# Mutating a nanobody against a MaoC-like domain-containing protein

The surface this nanobody covers on its target, a MaoC-like domain-containing protein from Rhodospirillales, consists mostly of β-strands with a few adjoining loop residues. It mixes aliphatic side chains with acidic and basic ones.

Target sequence: MSSAVAAYTFDQLVPGQVVAFEHTITEAEIDAFSALSGDISPLHISDEFAHDLGFPGRVAHGALMTALVSRLFGVHLPGRYCLVQSLAMTYLVPVHAGDRLELSARVKQLSEAVRSFSADVGVIRLADDVLVARGKAQIGFTA

Starting nanobody: QVQLQESGGGLVQPGGSLRLSCAASGTSYRLRYMGWYRQAPGKERELVASIDRISPLEYAESVEGRFTISRDNVKNTLYLQMNSLKPEDTAMYYCRDRVNGSWGQGTQVTVSS

Computed backbone of the complex, before any changes:
Amino acid sequence: MSSAVAAYTFDQLVPGQVVAFEHTITEAEIDAFSALSGDISPLHISDEFAHDLGFPGRVAHGALMTALVSRLFGVHLPGRYCLVQSLAMTYLVPVHAGDRLELSARVKQLSEAVRSFSADVGVIRLADDVLVARGKAQIGFTA
Amino acid sequence: QVQLQESGGGLVQPGGSLRLSCAASGTSYRLRYMGWYRQAPGKERELVASIDRISPLEYAESVEGRFTISRDNVKNTLYLQMNSLKPEDTAMYYCRDRVNGSWGQGTQVTVSS
Repeated sequence: MSSAVAAYTFDQLVPGQVVAFEHTITEAEIDAFSALSGDISPLHISDEFAHDLGFPGRVAHGALMTALVSRLFGVHLPGRYCLVQSLAMTYLVPVHAGDRLELSARVKQLSEAVRSFSADVGVIRLADDVLVARGKAQIGFTA
Repeated sequence: QVQLQESGGGLVQPGGSLRLSCAASGTSYRLRYMGWYRQAPGKERELVASIDRISPLEYAESVEGRFTISRDNVKNTLYLQMNSLKPEDTAMYYCRDRVNGSWGQGTQVTVSS
């Protein structure tokens, strides 16, 4: 079942508007991201290496989290006409395969002059409600 | 889709208090991104108070210090405690799931002497 890509225009946005989705990180996704990015650092690909450093298992790339964040804007808010102008992320807590996450973005400031908006981004591990990453974005429109 | 039912409105004298309730059904969403909005006659709806998973509680300047938003995840209910009510608080009050954007029928609050 295909999820529709949203098609908000700037004038349809509401201050405080939120988009969110849940995602469970898998080992296959970490492996696919290593292959795509070329980031084969042992922390991402070797459970033994991660265990030796005191982690419960290999760590998902911070950039994988950022790739999932891109879906908030490119699919959900605003979707079709989205142009990400900037996205800055801070990674606070390591994420592992099996972690259930909630990714969210909240519209903060709408700028009529340039017809763009700022958003706050959060990534929360649902098992214990821990903020594992946060970010700020500036989002424009292609049309 | 979340279904929302507001209650607890009424007529109250200035300086009085009311507690609004918003019962949520149709999902196990846990009231993660909720807000109370109000609409006075002839005005647009405004966000009065919001509760997020990852941010502090936020309040409109006109109600800060007088209103408190809270939730009870066991009862799946959102609350708005309104103290020191003023005639300017007279409005239809709505709870909203800020992700889905659906509006309920609202509950009327009237503050008059």

Residues are numbered sequentially along each chain, without an antibody numbering scheme. The structures, and every verdict on whether a mutation helps or hurts binding, are computed rather than measured. Each candidate is built on the best design so far and compared with it.

## 1. I54N

Computed binding goes up with I54N in CDR2. The binder's Ile54 rests against target Ile124 and Leu131. Asn54 stays against Ile124 and trades the Leu131 contact for a hydrogen bond to the target backbone at Asp129, while binder Ser50 gains one to target Arg106. These polar links may outweigh the lost packing, and the mutation is kept.

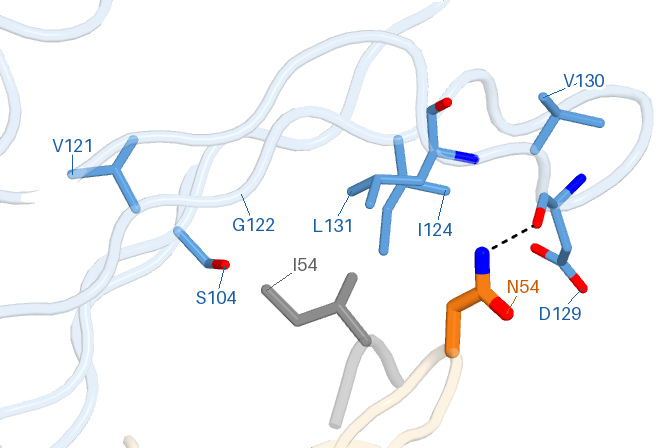
I54N near target Ile124, Asp129 and Leu131, with the old side chain gray, the new one orange and target residues blue. Dashes in these pictures mark polar contacts in a single prediction; a bond that most other predictions lack is treated as absent in the text.

## 2. E58D

E58D, also in CDR2, is predicted to impair binding severely. The binder's Glu58 forms salt bridges with target Arg106 and Lys108, despite lying near target Asp120. With aspartate, the nanobody cannot be placed reliably. The shorter side chain may position its charge poorly, though no dependable structure confirms this. Glu58 stays.

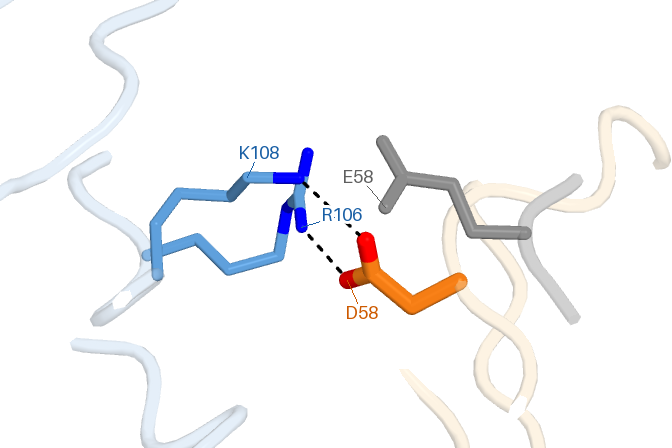
E58D beside target Arg106 and Lys108.

## 3. S50W

With S50W in CDR2, computed binding drops sharply. The small Ser50 hydrogen-bonds to target Arg106, whereas the tryptophan candidate has no convincing bound arrangement. An indole ring is plausibly too bulky here, and serine is retained.

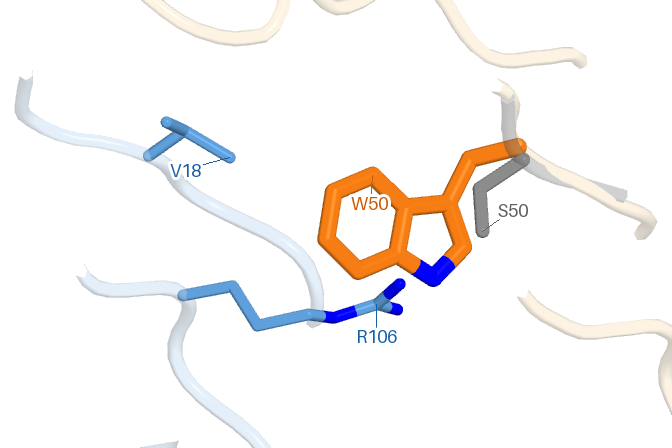
S50W laid onto the earlier design's pose, with target Val18 and Arg106.

## 4. R98N

The CDR3 mutation R98N is predicted to improve binding. Both residues hydrogen-bond to the backbone of target Gly16, touch target Val18 and pair with it backbone to backbone. Asn98 also fits against Gly16 and removes a positive charge near target Arg106, which probably relieves repulsion.

Elsewhere, binder Leu57 settles against Arg106 as binder Ser50 and Asp52 lose their polar links to it, and binder Arg53 leaves target Ile124. Asn98 is carried forward.

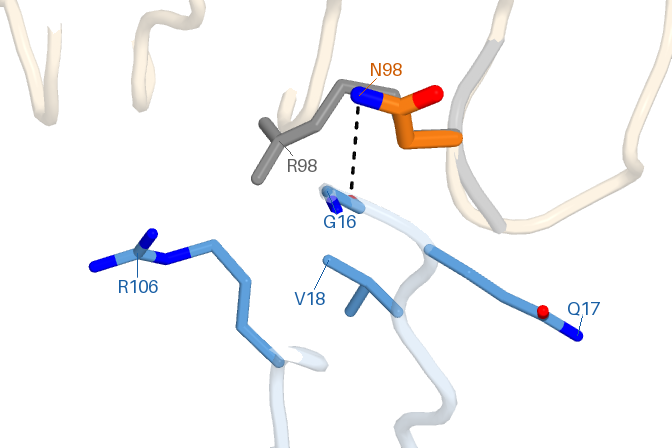
R98N with target Gly16, Val18 and Arg106.

## 5. N98L

Computed binding goes down with N98L. Leucine preserves the packing against target Gly16 and Val18 and the main-chain pairing, but its nonpolar side chain cannot hydrogen-bond to the Gly16 backbone. That loss is the likely cost, and Asn98 remains.

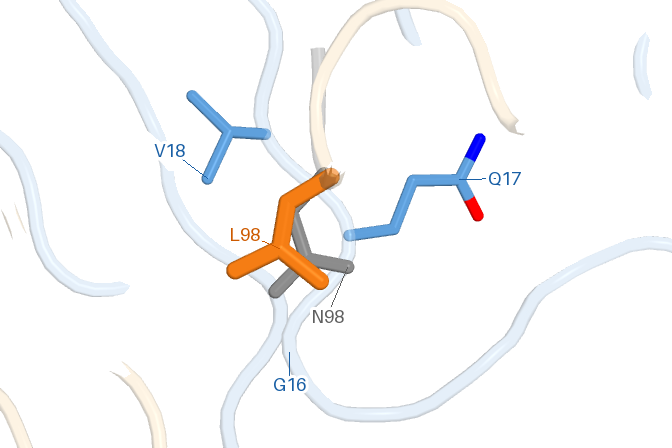
N98L alongside target Gly16, Gln17 and Val18.

## 6. Y33V+R53L

Together, Y33V+R53L bring a large fall in computed binding. Tyr33 in CDR1 lies across target Val18, Glu102 and Ser104, hydrogen-bonding to the latter two, while Arg53 in CDR2 only grazes target Asp129 at this stage. Valine lacks tyrosine's reach and hydroxyl, but no trustworthy complex emerges, and the damage cannot be assigned to either mutation. Both are dropped.

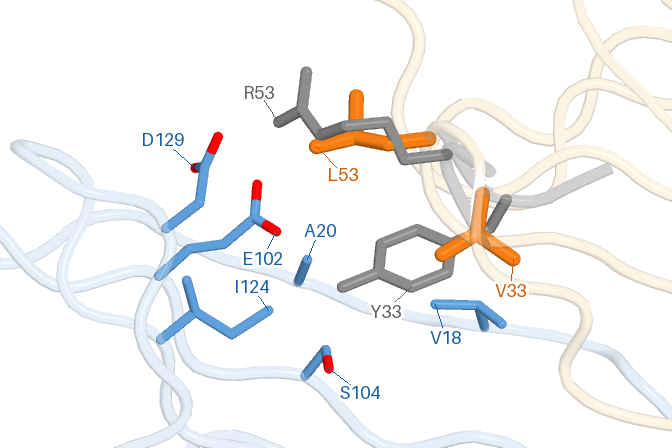
Y33V+R53L with target Val18, Glu102, Ser104 and Asp129.

## 7. Y33W+L57E

Y33W+L57E is predicted to impair binding greatly, leaving the nanobody's position uncertain. Tryptophan may not fit where Tyr33 meets target Glu102 and Ser104. In CDR2, glutamate replaces a leucine that leans on target Arg106, so even a seemingly complementary charge does not rescue the pair. Their separate effects are unknown, and neither is kept.

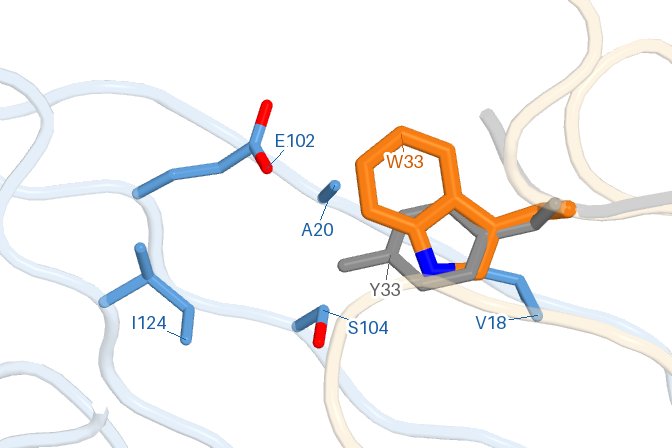
Y33W near target Val18, Glu102 and Ser104.

## 8. E58G

E58G lowers computed binding. Glu58 has a salt bridge to target Arg106, whereas glycine makes no lasting contact, so glutamate stays. Removing the side chain costs less than shortening it does in candidate 2, although the backgrounds differ. A lost salt bridge alone therefore seems insufficient to explain the aspartate result.

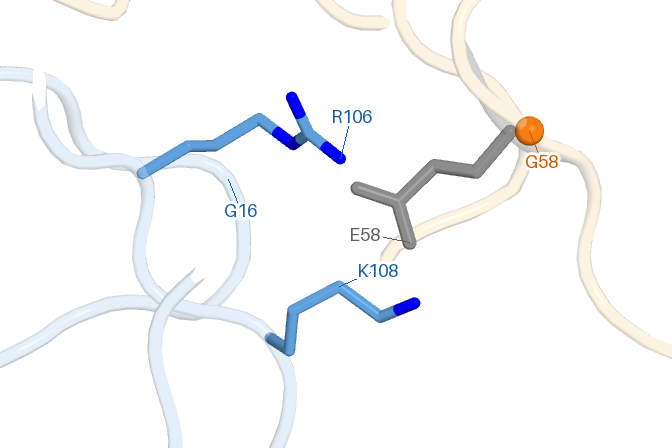
E58G with target Arg106 and Lys108.

## 9. V99L

Computed binding rises with V99L in CDR3. Val99 touches target Val18, and the longer leucine reaches target Val19 as well. Broader nonpolar contact along this strand probably accounts for the gain, and this candidate becomes the best design so far.

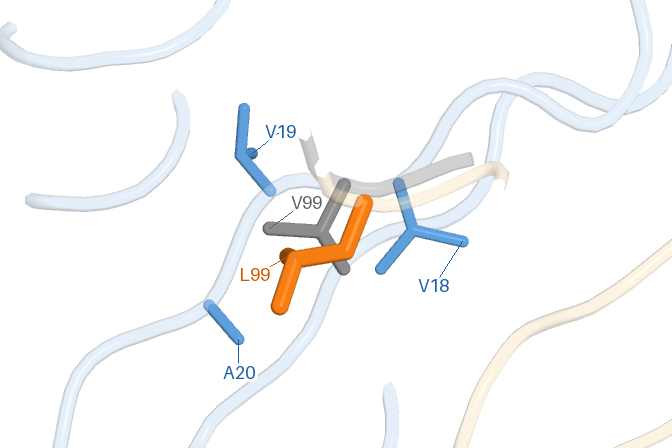
V99L against target Val18, Val19 and Ala20.

## 10. D52G+L57F

The CDR2 pair D52G+L57F is predicted to improve binding. Asp52 only brushes target Ile124, and Gly52 has no persistent partner. Phe57 lies against target Arg106 as leucine does, and an aromatic face generally suits arginine's flat, charged group.

Binder Arg53 also gains a salt bridge to target Glu102, and binder Asn98 now touches target Gln17. The ring, a more flexible loop or both could be responsible, and both mutations are kept.

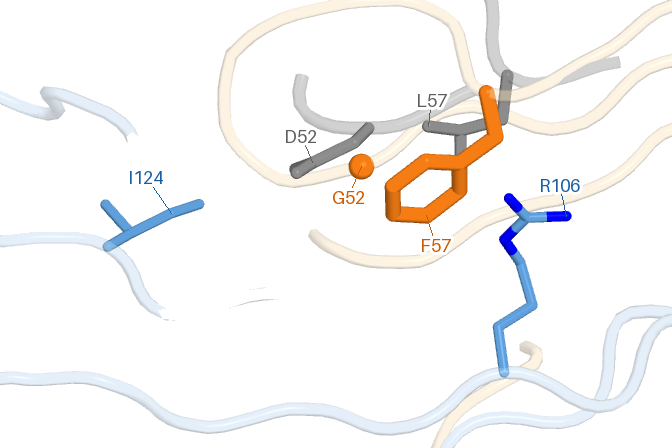
D52G+L57F with target Arg106 and Ile124.

## 11. L99F

L99F sends computed binding down. By now Leu99 spans target Val18, Val19 and Ala20, while phenylalanine meets only Val19 and Ala20. A branched aliphatic chain seems to follow this strand better than a rigid ring, and Leu99 stays.

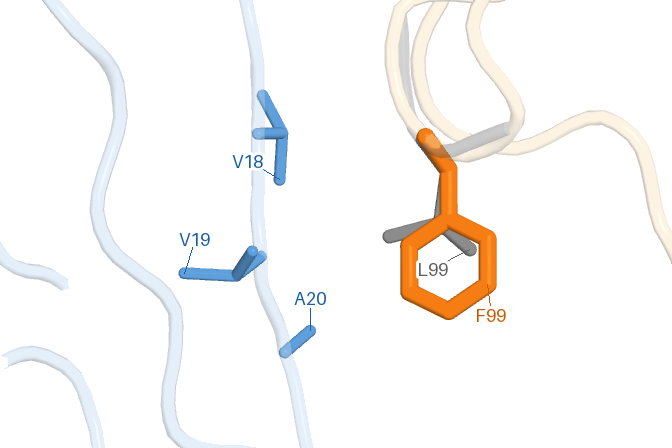
L99F beside target Val18, Val19 and Ala20.

## 12. N98T

N98T is predicted to impair binding. Threonine keeps the main-chain pairing with target Val18 and still touches Gly16, but loses the Gly16 hydrogen bond and the Gln17 contact. Taken with the leucine result, this suggests that the position needs a polar group with enough reach. Asn98 is retained.

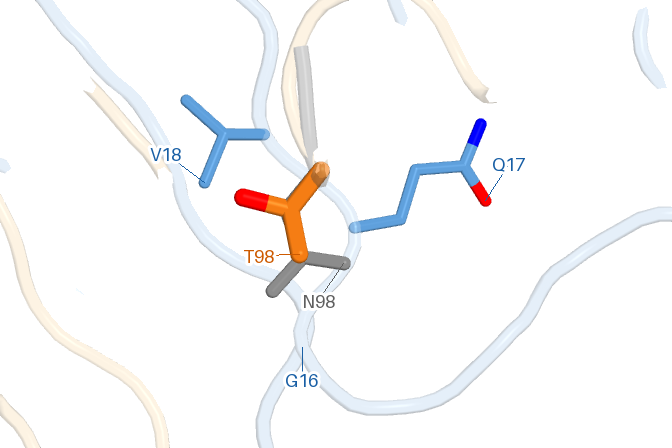
N98T with target Gly16, Gln17 and Val18.

## 13. N54I+P56I

Computed binding goes up with N54I+P56I in CDR2. The restored Ile54 gives up the hydrogen bond to the target's Asp129 backbone and nestles against Ile124, Asp129 and Leu131. Binder Arg53 loses its salt bridge to Asp129, and neither proline nor isoleucine at position 56 holds a target contact.

Since this reverses candidate 1, the preference at position 54 may depend on the surrounding loop, or replacing proline may help indirectly. The pair is carried forward.

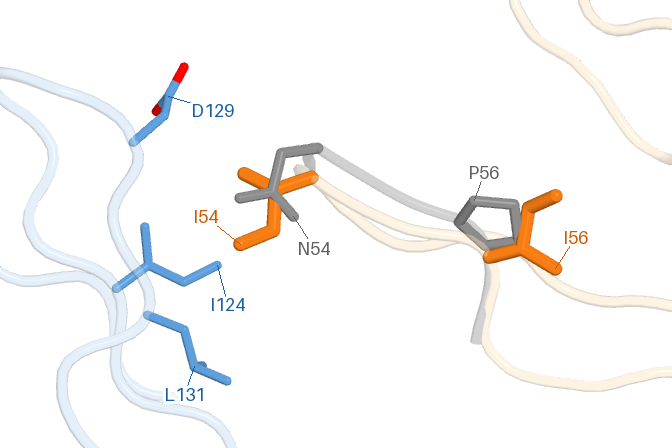
N54I+P56I near target Ile124, Asp129 and Leu131.

## 14. R53L

On its own, R53L cuts computed binding steeply. Arg53 now pairs with target Glu102 and lies along Ile124 and Leu126. Leucine cannot form that salt bridge and sits at target Val121 and Gly122 instead.

The interface appears to shift: binder Ile54 leaves target Leu131, binder Phe57 leaves target Arg106, and binder Glu58 approaches the like-charged target Asp120. A regained hydrogen bond from binder Ser50 to Arg106 evidently does not compensate. Arg53 stays.

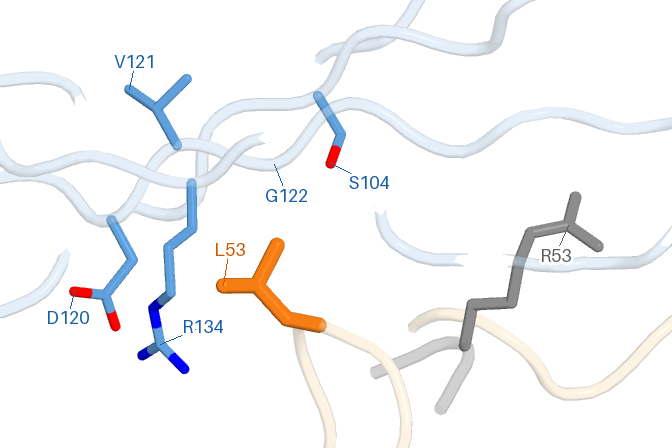
R53L, with the old binder laid onto the new pose, near target Asp120, Val121 and Gly122.

## 15. Y33F+R53S

Y33F+R53S is predicted to impair binding heavily. Phe33 keeps tyrosine's packing and adds target Ala20, but lacks the hydrogen bond to target Glu102. Ser53 loses the salt bridge to that same glutamate and only skims the surface.

Binder Ile54 and Phe57 again part from target Leu131 and Arg106, while binder Leu47 meets target Pro15 and binder Ser50 bonds to Arg106. The resemblance to R53L suggests that losing arginine contributes, but the hydroxyl's role is not isolated. Neither mutation is kept.

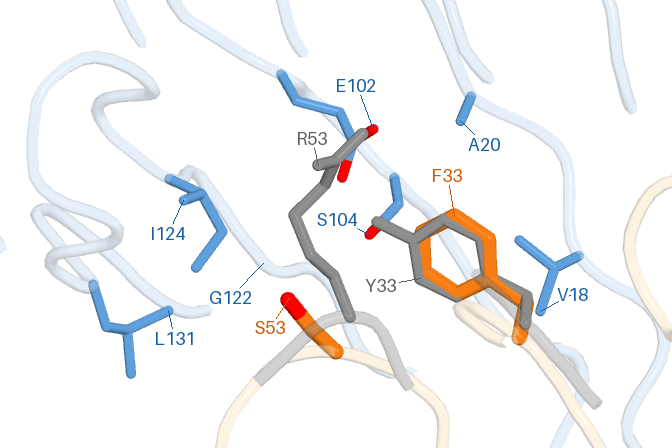
Y33F+R53S with target Ala20, Glu102, Ser104 and Ile124.

## 16. R96F

Computed binding falls a long way with R96F in CDR3. Arg96 rests on target Val14, which phenylalanine scarcely reaches, while binder Asn98 gains contact with target Val18. These modest changes do not explain so large a loss. Arg96 is retained.

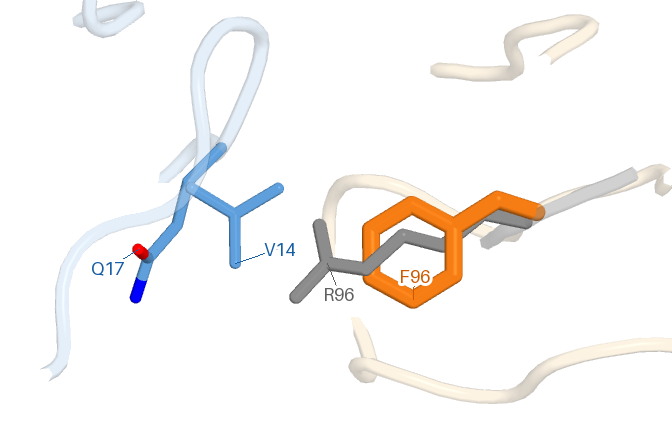
R96F near target Val14 and Gln17.

## What this target wants from a binder

The best design overall is candidate 13, which carries D52G+P56I+L57F+R98N+V99L. Its interface is modelled with confidence, and its predicted binding is far better than the starting nanobody's.

Final sequence: QVQLQESGGGLVQPGGSLRLSCAASGTSYRLRYMGWYRQAPGKERELVASIGRISIFEYAESVEGRFTISRDNVKNTLYLQMNSLKPEDTAMYYCRDNLNGSWGQGTQVTVSS

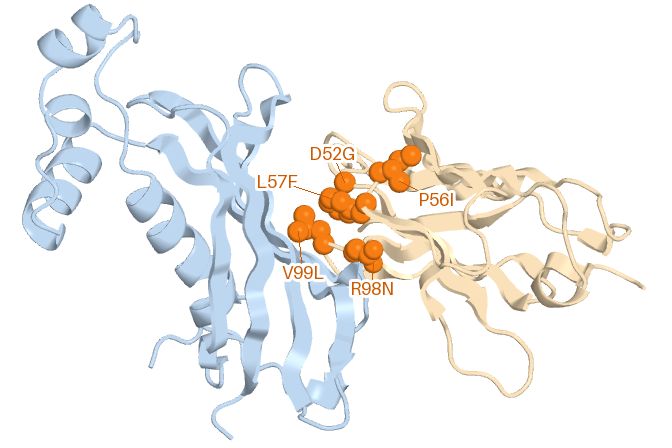
The final complex, with the target pale blue, the binder pale orange and side chains that differ from the start as orange spheres.

Along the target stretch from Val14 to Ala20, the predictions favor a neutral, polar Asn98 that bonds to the backbone and an aliphatic Leu99 that follows the strand. Binder Arg96 and framework Tyr37 cover target Val14, with Tyr37 also hydrogen-bonding to the target's Pro15 backbone.

Around target Glu102, they favor positive charges and a hydrogen-bond donor, supplied by binder Arg32, Arg53 and Tyr33. Target Arg106 is met by the binder's aromatic Phe57 and acidic Glu58. Binder Ile54 covers target Ile124 and Leu131, although asparagine is preferred there in the starting loop.

The predictions argue against removing the binder's Arg53, shortening Glu58, or placing large aromatics at positions 50, 96 and 99. At position 98, arginine, leucine and threonine all trail asparagine. Replacing Tyr33 also looks risky, though it is only tested alongside other mutations.